The target was an MqsA family antitoxin from a type II toxin-antitoxin system of Spirochaetales, or possibly one domain of it: MCSYCRGKELKESTTTYVAVLDEYTIIIKNVPCLECAQCGEKYYTDEVMQNIERIVTKAKELNSEFFVAEYKAA

The starting binder was a 120-residue nanobody: QVQLQESGGGLVQAGGSLRLSCAASGSTSNIDSMGWYRQAPGKQRELLASILSYGTTLYADSVKDRFTISRDNAKNTVYLQINSLKPEDTAVYYCNSEVYDDYGDLEDYWGQGTQVTVSS

A model of the two together, with the target as the first chain:
């Protein structure tokens, strides 16, 4: 159930996730999400959020101010 | 607990290509990432490319258009295709793996390195 509009249907979708941290901008394309069919609000599973966090951490190790990556699921 | 074996280095002319391989063995189920670093004489080791357990690839800007990391899960092997090589790419190339331990912390494992020498 959508916590924003209380719509009952969540659809599988993808979206672009953007993290802006101090000196870093990280864009992750094609991130899996659940989208409320009624209001369009987007939700991420815990697994997807953990994977996003690992991508961000690794991108910082490359010590570049701007990264674009594709999210991929095995 | 993870052993890494690199191969594929050697002497190559400028403009040439090599494919480096890194085979992982041991307790490989907890690998979070595998990647390639290099170290030239008198310089610090630098990260070039990484592939995460769920398939995301990341590259240093300096090599983004010339190097490609890939993985063969059936062989527990990652590859680094290095194209359009320049004398500045001469270095020892190291494979790295980040592996979760029993406490959820990441630990690094390293191969012995493989020499890449690019002649002009």
């Amino acid at each position: 159930m959508c916590s924003y509009c209380r719509g009952k249907e969540l659809k599988e979708s993808t979206t672009t996730y953007v993290a802006v941290l101090d000196e870093y901008t990280i864009i992750i394309k094609n991130v899996p999400c659940l989208e409320c069919a009624q209001c369009g609000e987007k939700y991420y599973t815990d697994e997807v959020m953990q994977n996003i966090e690992r991508i961000v951490t690794k991108a910082k190790e490359l010590n570049s101010e701007f990264f674009v990556a594709e999210y991929k699921a095995a | 607990q993870v052993q890494l074996q690199e191969s594929g280095g050697g002497l190559v002319q400028a403009g040439g290509s090599l494919r480096l391989s890194c085979a992982a063995s041991g307790s490989t189920s907890n690998i979070d990432s595998m990647g390639w670093y290099r170290q030239a004489p008198g310089k610090q080791r630098e990260l070039l490319a990484s592939i995460l357990s769920y398939g995301t690839t990341l590259y240093a800007d300096s090599v983004k258009d010339r190097f490609t990391i890939s993985r063969d899960n059936a062989k527990n092997t990652v590859y680094l295709q290095i194209n359009s090589l320049k004398p500045e790419d001469t270095a020892v190339y190291y494979c790295n793996s980040e592996v979760y331990d029993d406490y959820g912390d990441l630990e690094d494992y390293w191969g012995q390195g493989t020499q890449v020498t690019v002649s002009s």

The site lay mainly on a target helix bearing N51, R54, I55, K58, E61 and L62, followed by a loop and strand toward the C-terminus. The binder's CDR2 lay against I55 and K58, CDR1 and CDR3 met R54, and the framework reached E61, L62 and S64. Residues are numbered sequentially along each chain, not by an antibody scheme. All structures and effects were computed, and none was confirmed by experiment.

The first candidate was L52F/Y59E/Y100F. Binder L52 had rested against target R54 and I55, while Y59 grazed target L62 and F67, and Y100 grazed R54. In this variant, the predicted hold on the target was stronger. F52 also reached target K58 and F100 settled against R54, although binder E98 lost its salt bridge to R54. The rings may have covered the aliphatic stems of these basic residues, but no single substitution could be credited. This candidate became the parent, the best design so far and the basis for further changes.

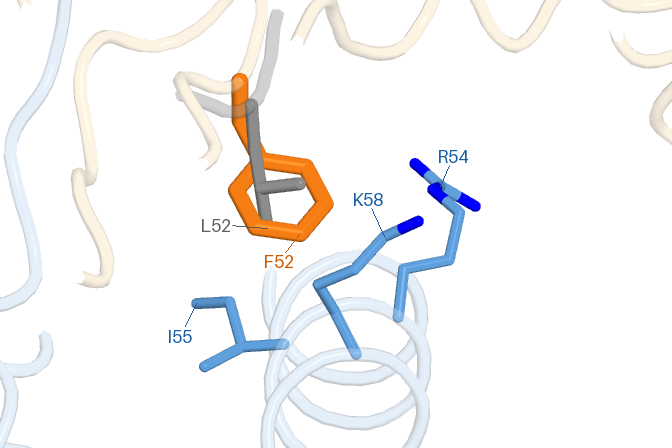
L52F beside target R54, I55 and K58, with the old side chain gray, the new one orange and target residues blue. These views use one predicted model apiece and draw its polar contacts as dashes; some don't hold up in repeat predictions, and the text doesn't count them.

T56K replaced a threonine that touched target I55 and hydrogen-bonded to the backbone of E70 and K72. Its predicted binding fell far below the parent's. No reliable pose emerged; lysine probably could not reproduce the short-range bonds of the hydroxyl.

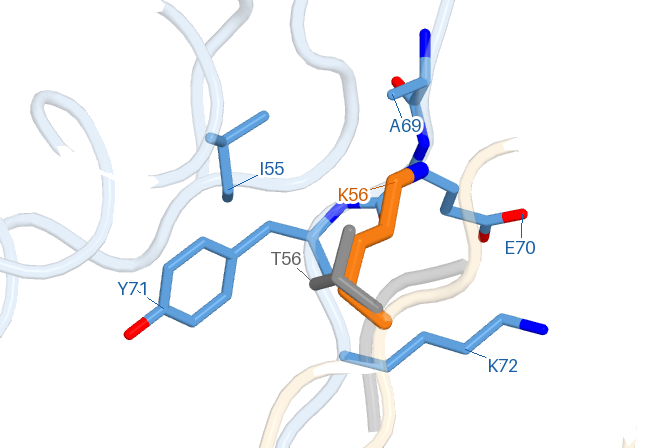
T56K overlaid on the parent's pose, near target I55, E70 and K72.

In F52I/G55K/F100M, binder F52 had covered target R54, I55 and K58, G55 had brushed K72, and F100 had leaned on R54. The substitutions sharply weakened predicted affinity. The binder could not be placed with confidence, and the loss of the rings could not be separated from the addition of lysine.

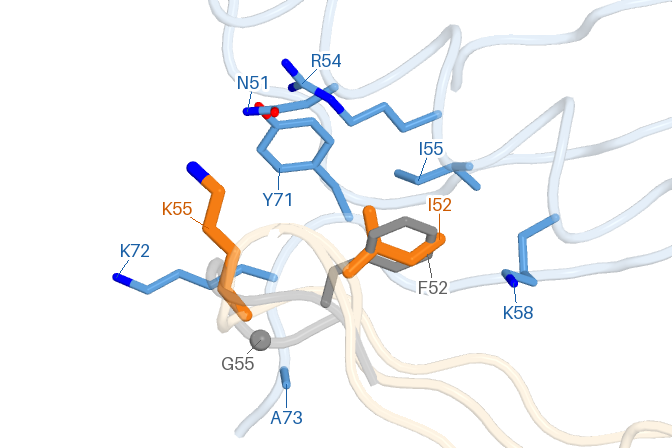
F52I and G55K near target R54, I55, K58 and K72.

D32T removed a CDR1 aspartate that lay against target R54 and formed a salt bridge with it. When it was introduced, modelled binding was essentially unchanged. T32 and binder S33 both hydrogen-bonded to R54, suggesting that neutral partners could stand in for the charge. The parent was kept.

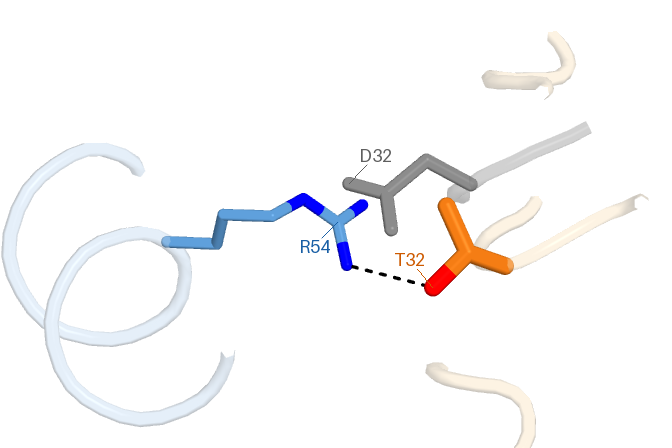
D32T beside target R54.

L58W enlarged a leucine that contacted target K58 and A59. The variant's predicted hold was far weaker. With no dependable pose to inspect, crowding by the rigid indole was only a plausible explanation.

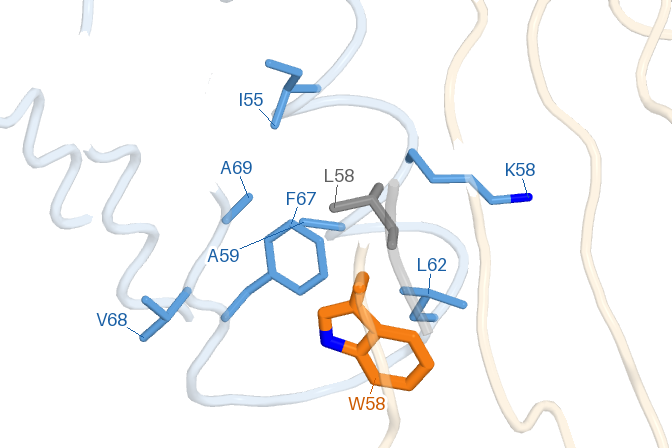
L58W among target I55, K58, A59 and L62.

E59D shortened a side chain that only skimmed target L62 and F67. This candidate was predicted to outperform the parent and replaced it. D59 itself barely reached L62, while binder T56 exchanged its bond to the K72 backbone for bonds to that of Y71. The benefit may have come indirectly, through the seating of CDR2.

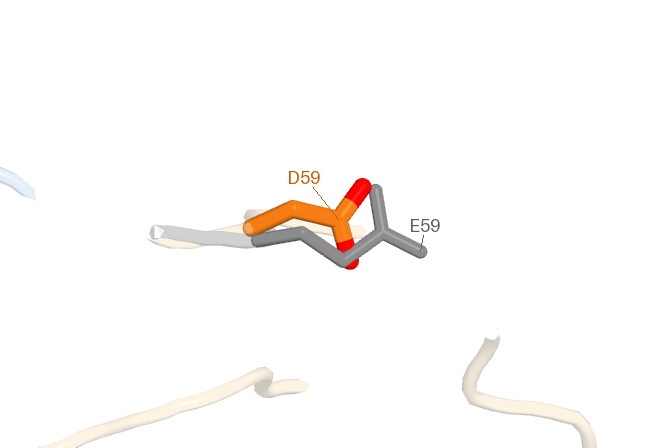
E59D, with no target residue close enough to be drawn.

Y54V replaced a tyrosine that lay against target N51, I55 and Y71 and hydrogen-bonded to the N51 backbone. The substitution improved predicted affinity and was carried forward. V54 kept only the contact with Y71, and binder S50 drew away from target K58. The contacts did not explain the gain, although a smaller residue might have let the loop sit more comfortably.

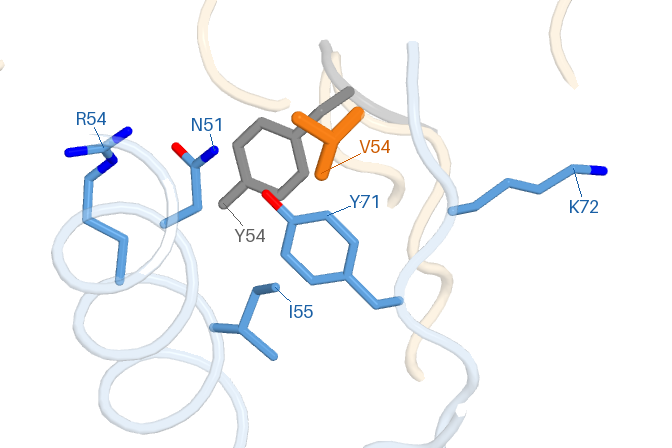
Y54V near target N51, I55 and Y71.

D32L/F52K/G55H altered the binder's salt bridge to target R54, its ring over R54, I55 and K58, and the glycine near K72. With these changes, computed binding was greatly weakened. No credible pose was found. A lysine between two basic target residues could have been repelled, but its effect was not isolated.

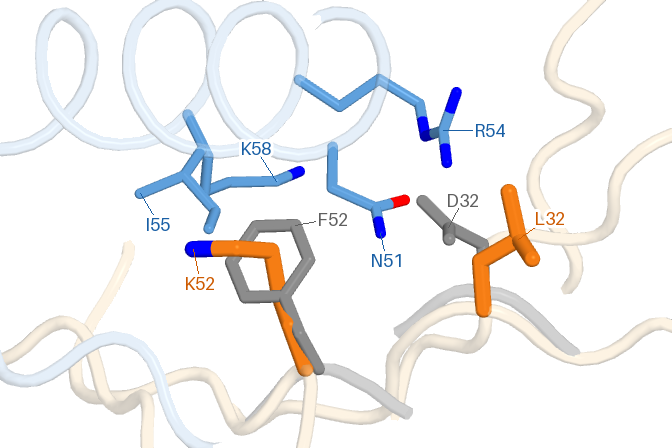
F52K and D32L overlaid on the parent's pose, near target R54, I55 and K58.

G55T added a side chain where glycine had scarcely met target K72. The predicted hold was much weaker. T55 contacted target I55 and E70, but binder T56 lost I55 and L106 lost R54. A branched residue may have distorted a turn that relied on the flexibility of glycine.

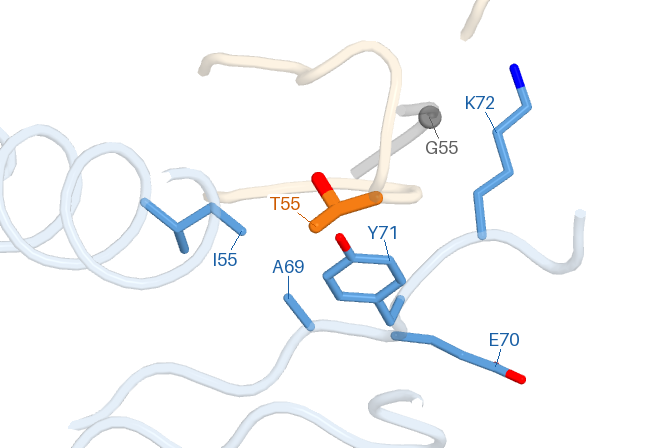
G55T near target I55, E70 and K72.

D59T replaced the aspartate at the edge of target L62. Its predicted binding paralleled that of the parent, which was retained. T59 only brushed L62 and F67, so a negative charge appeared unnecessary at this peripheral position.

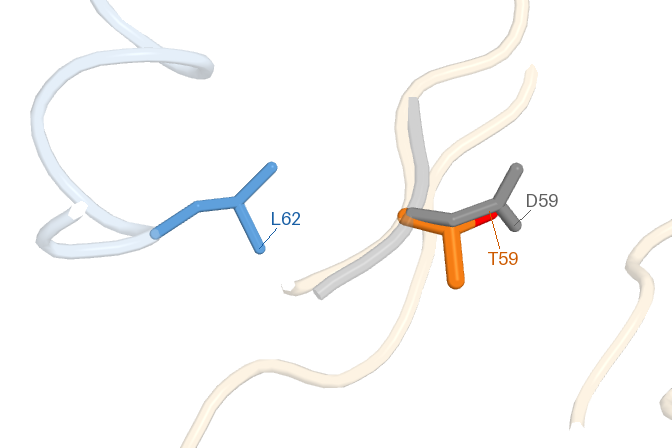
D59T beside target L62.

In D32Q/T56M/T57W, binder D32 had paired with target R54, T56 had touched I55 and bonded to the E70 backbone, and T57 had grazed A69. Predicted affinity dropped steeply, and the pose was uncertain. Loss of the T56 hydroxyl was a reasonable suspect, given T56K, but the other substitutions could have contributed.

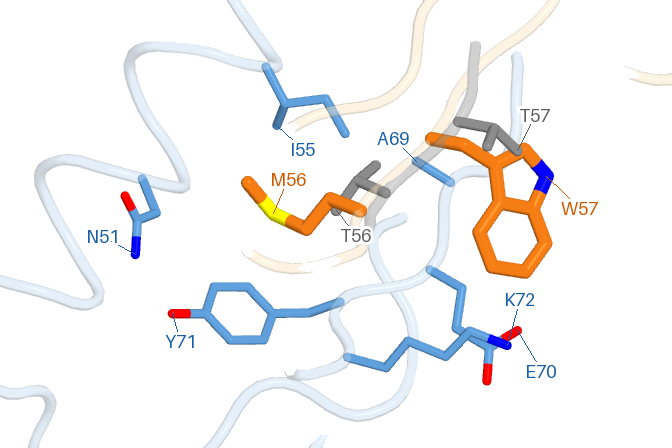
T56M and T57W near target I55, A69 and E70.

T56E put an acid in place of the threonine that met target I55 and the E70 backbone. On its introduction, modelled binding was severely weakened. The pose shifted, E56 found no lasting contact, and binder Y37 lost its hydrogen bond to target E61. Since both charges had fared badly here, length or the missing hydroxyl seemed more important than the sign of the charge.

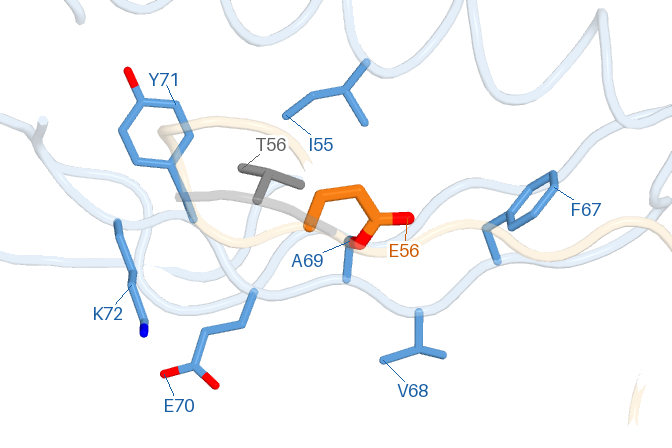
T56E near target I55, E70 and Y71.

T57Y placed a ring where threonine had only just reached target A69. The predicted hold was weaker. Y57 met target A73, but binder L58 lost I55, perhaps trading a central hydrophobic contact for a less useful peripheral one.

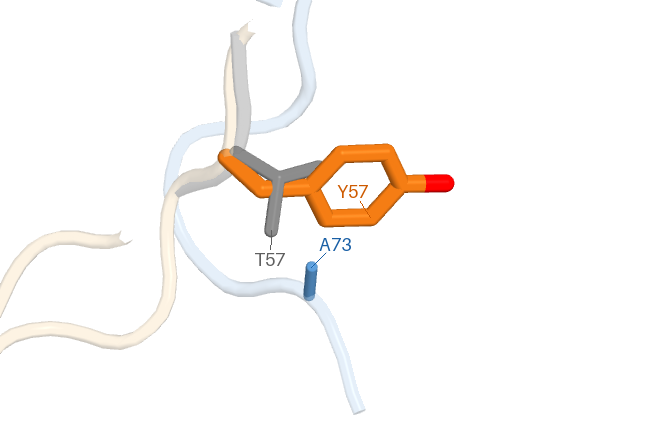
T57Y beside target A73.

T56R returned to the threonine lying against target I55 and bonded to the E70 backbone. The candidate was predicted to underperform the parent by a wide margin, and it had no trustworthy pose. Arginine is a good hydrogen-bond donor, but it was probably too long to donate from the same spot.

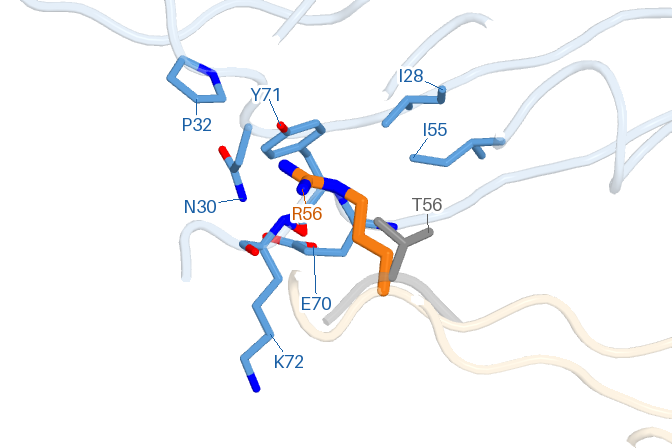
T56R overlaid on the parent's pose, near target I55, E70 and Y71.

In L58K/E98R/L106F, binder L58 had contacted target I55, K58 and A59, E98 had formed a salt bridge with K58, and L106 had rested on R54. The combination greatly reduced predicted affinity and left the placement unresolved. Added positive charge near target K58 was a likely cause, although no substitution was tested alone.

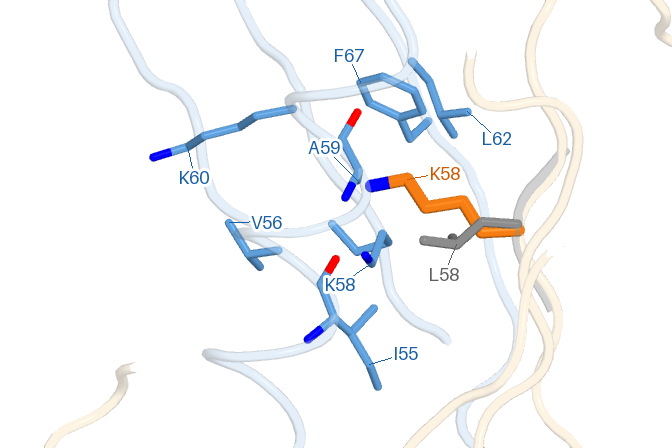
L58K overlaid on the parent's pose, near target I55, K58 and A59.

D32E/L58M/E98T changed the binder acids paired with target R54 and K58, along with the leucine against I55, K58 and A59. When these were introduced, computed binding was weakened. M58 extended to target L62 and F67, but neither E32 nor T98 formed a salt bridge, and binder L106 left R54. Broader hydrophobic contact apparently did not make up for the losses.

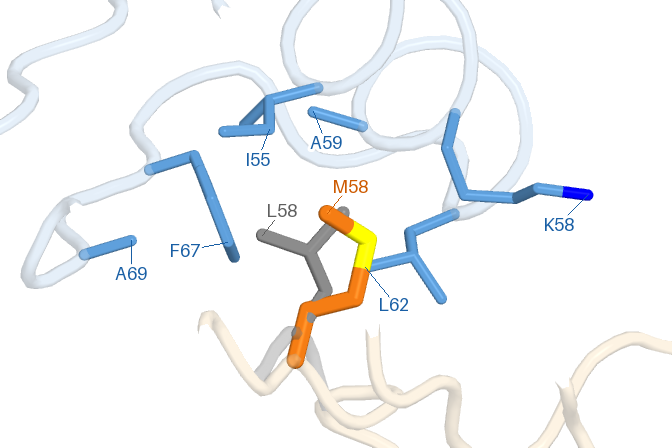
L58M among target I55, K58, A59, L62 and F67.

D32E was then made alone, lengthening the acid paired with target R54. The predicted hold was about the same, and the parent stood. E32 still touched R54 without a salt bridge, and binder L106 again lost its contact. The preceding candidate's decline therefore probably arose from L58M, E98T or both.

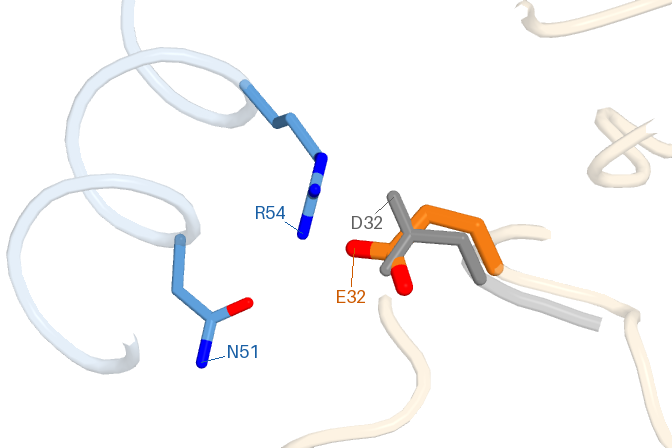
D32E near target N51 and R54.

T56I kept the branching of threonine but removed the hydroxyl that bonded to the target E70 backbone beside I55. Its predicted binding lagged far behind the parent's. I56 nestled against target I55, E70 and Y71 but lacked the hydrogen bond. As with the other replacements here, the result suggested a need for a short side chain bearing a hydroxyl.

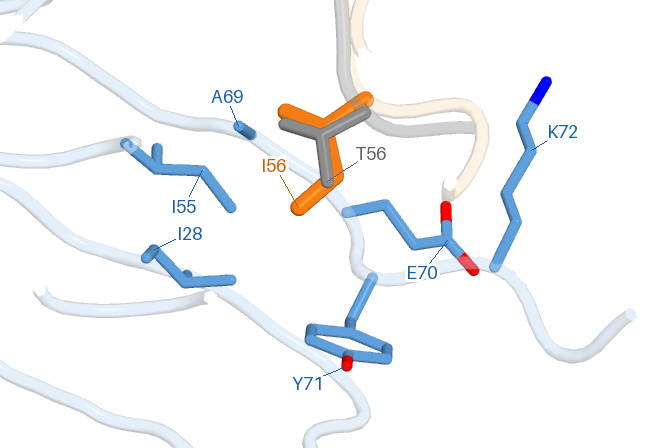
T56I near target I55, E70 and Y71.

The best design carried L52F/Y54V/Y59D/Y100F. It was predicted to bind far better than the starting nanobody, with moderate confidence in the modelled interface. Its sequence was: QVQLQESGGGLVQAGGSLRLSCAASGSTSNIDSMGWYRQAPGKQRELLASIFSVGTTLDADSVKDRFTISRDNAKNTVYLQINSLKPEDTAVYYCNSEVFDDYGDLEDYWGQGTQVTVSS

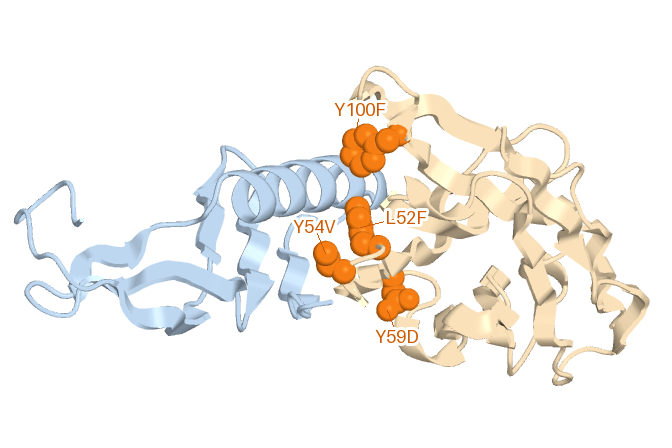
The final complex, with the target pale blue, the binder pale orange and side chains that differ from the start shown as orange spheres.

Overall, the predictions favored nonpolar cover for target R54, I55 and K58, edged with well-placed polar bonds. Binder F52, L58, F100 and L106 supplied that cover, although the two phenylalanines were never tested individually. The clearest preference was for threonine at binder position 56, touching target I55 and bonding to the E70 backbone. Around it, the models favored compact residues: valine at 54, glycine at 55, threonine at 57 and leucine at 58.

Binder E98 paired with target K58 and appeared worth keeping, while the unvaried framework residues Y37, L47 and D61 engaged the stretch from K58 to S64. Position 32 accepted aspartate, glutamate or threonine, and position 59 did about equally well with aspartate or threonine. The predictions argued against replacing T56, adding bulk at 55, 57 or 58 and, less certainly, bringing positive charge toward target R54 and K58. Additional contacts alone were no guide to better predicted binding.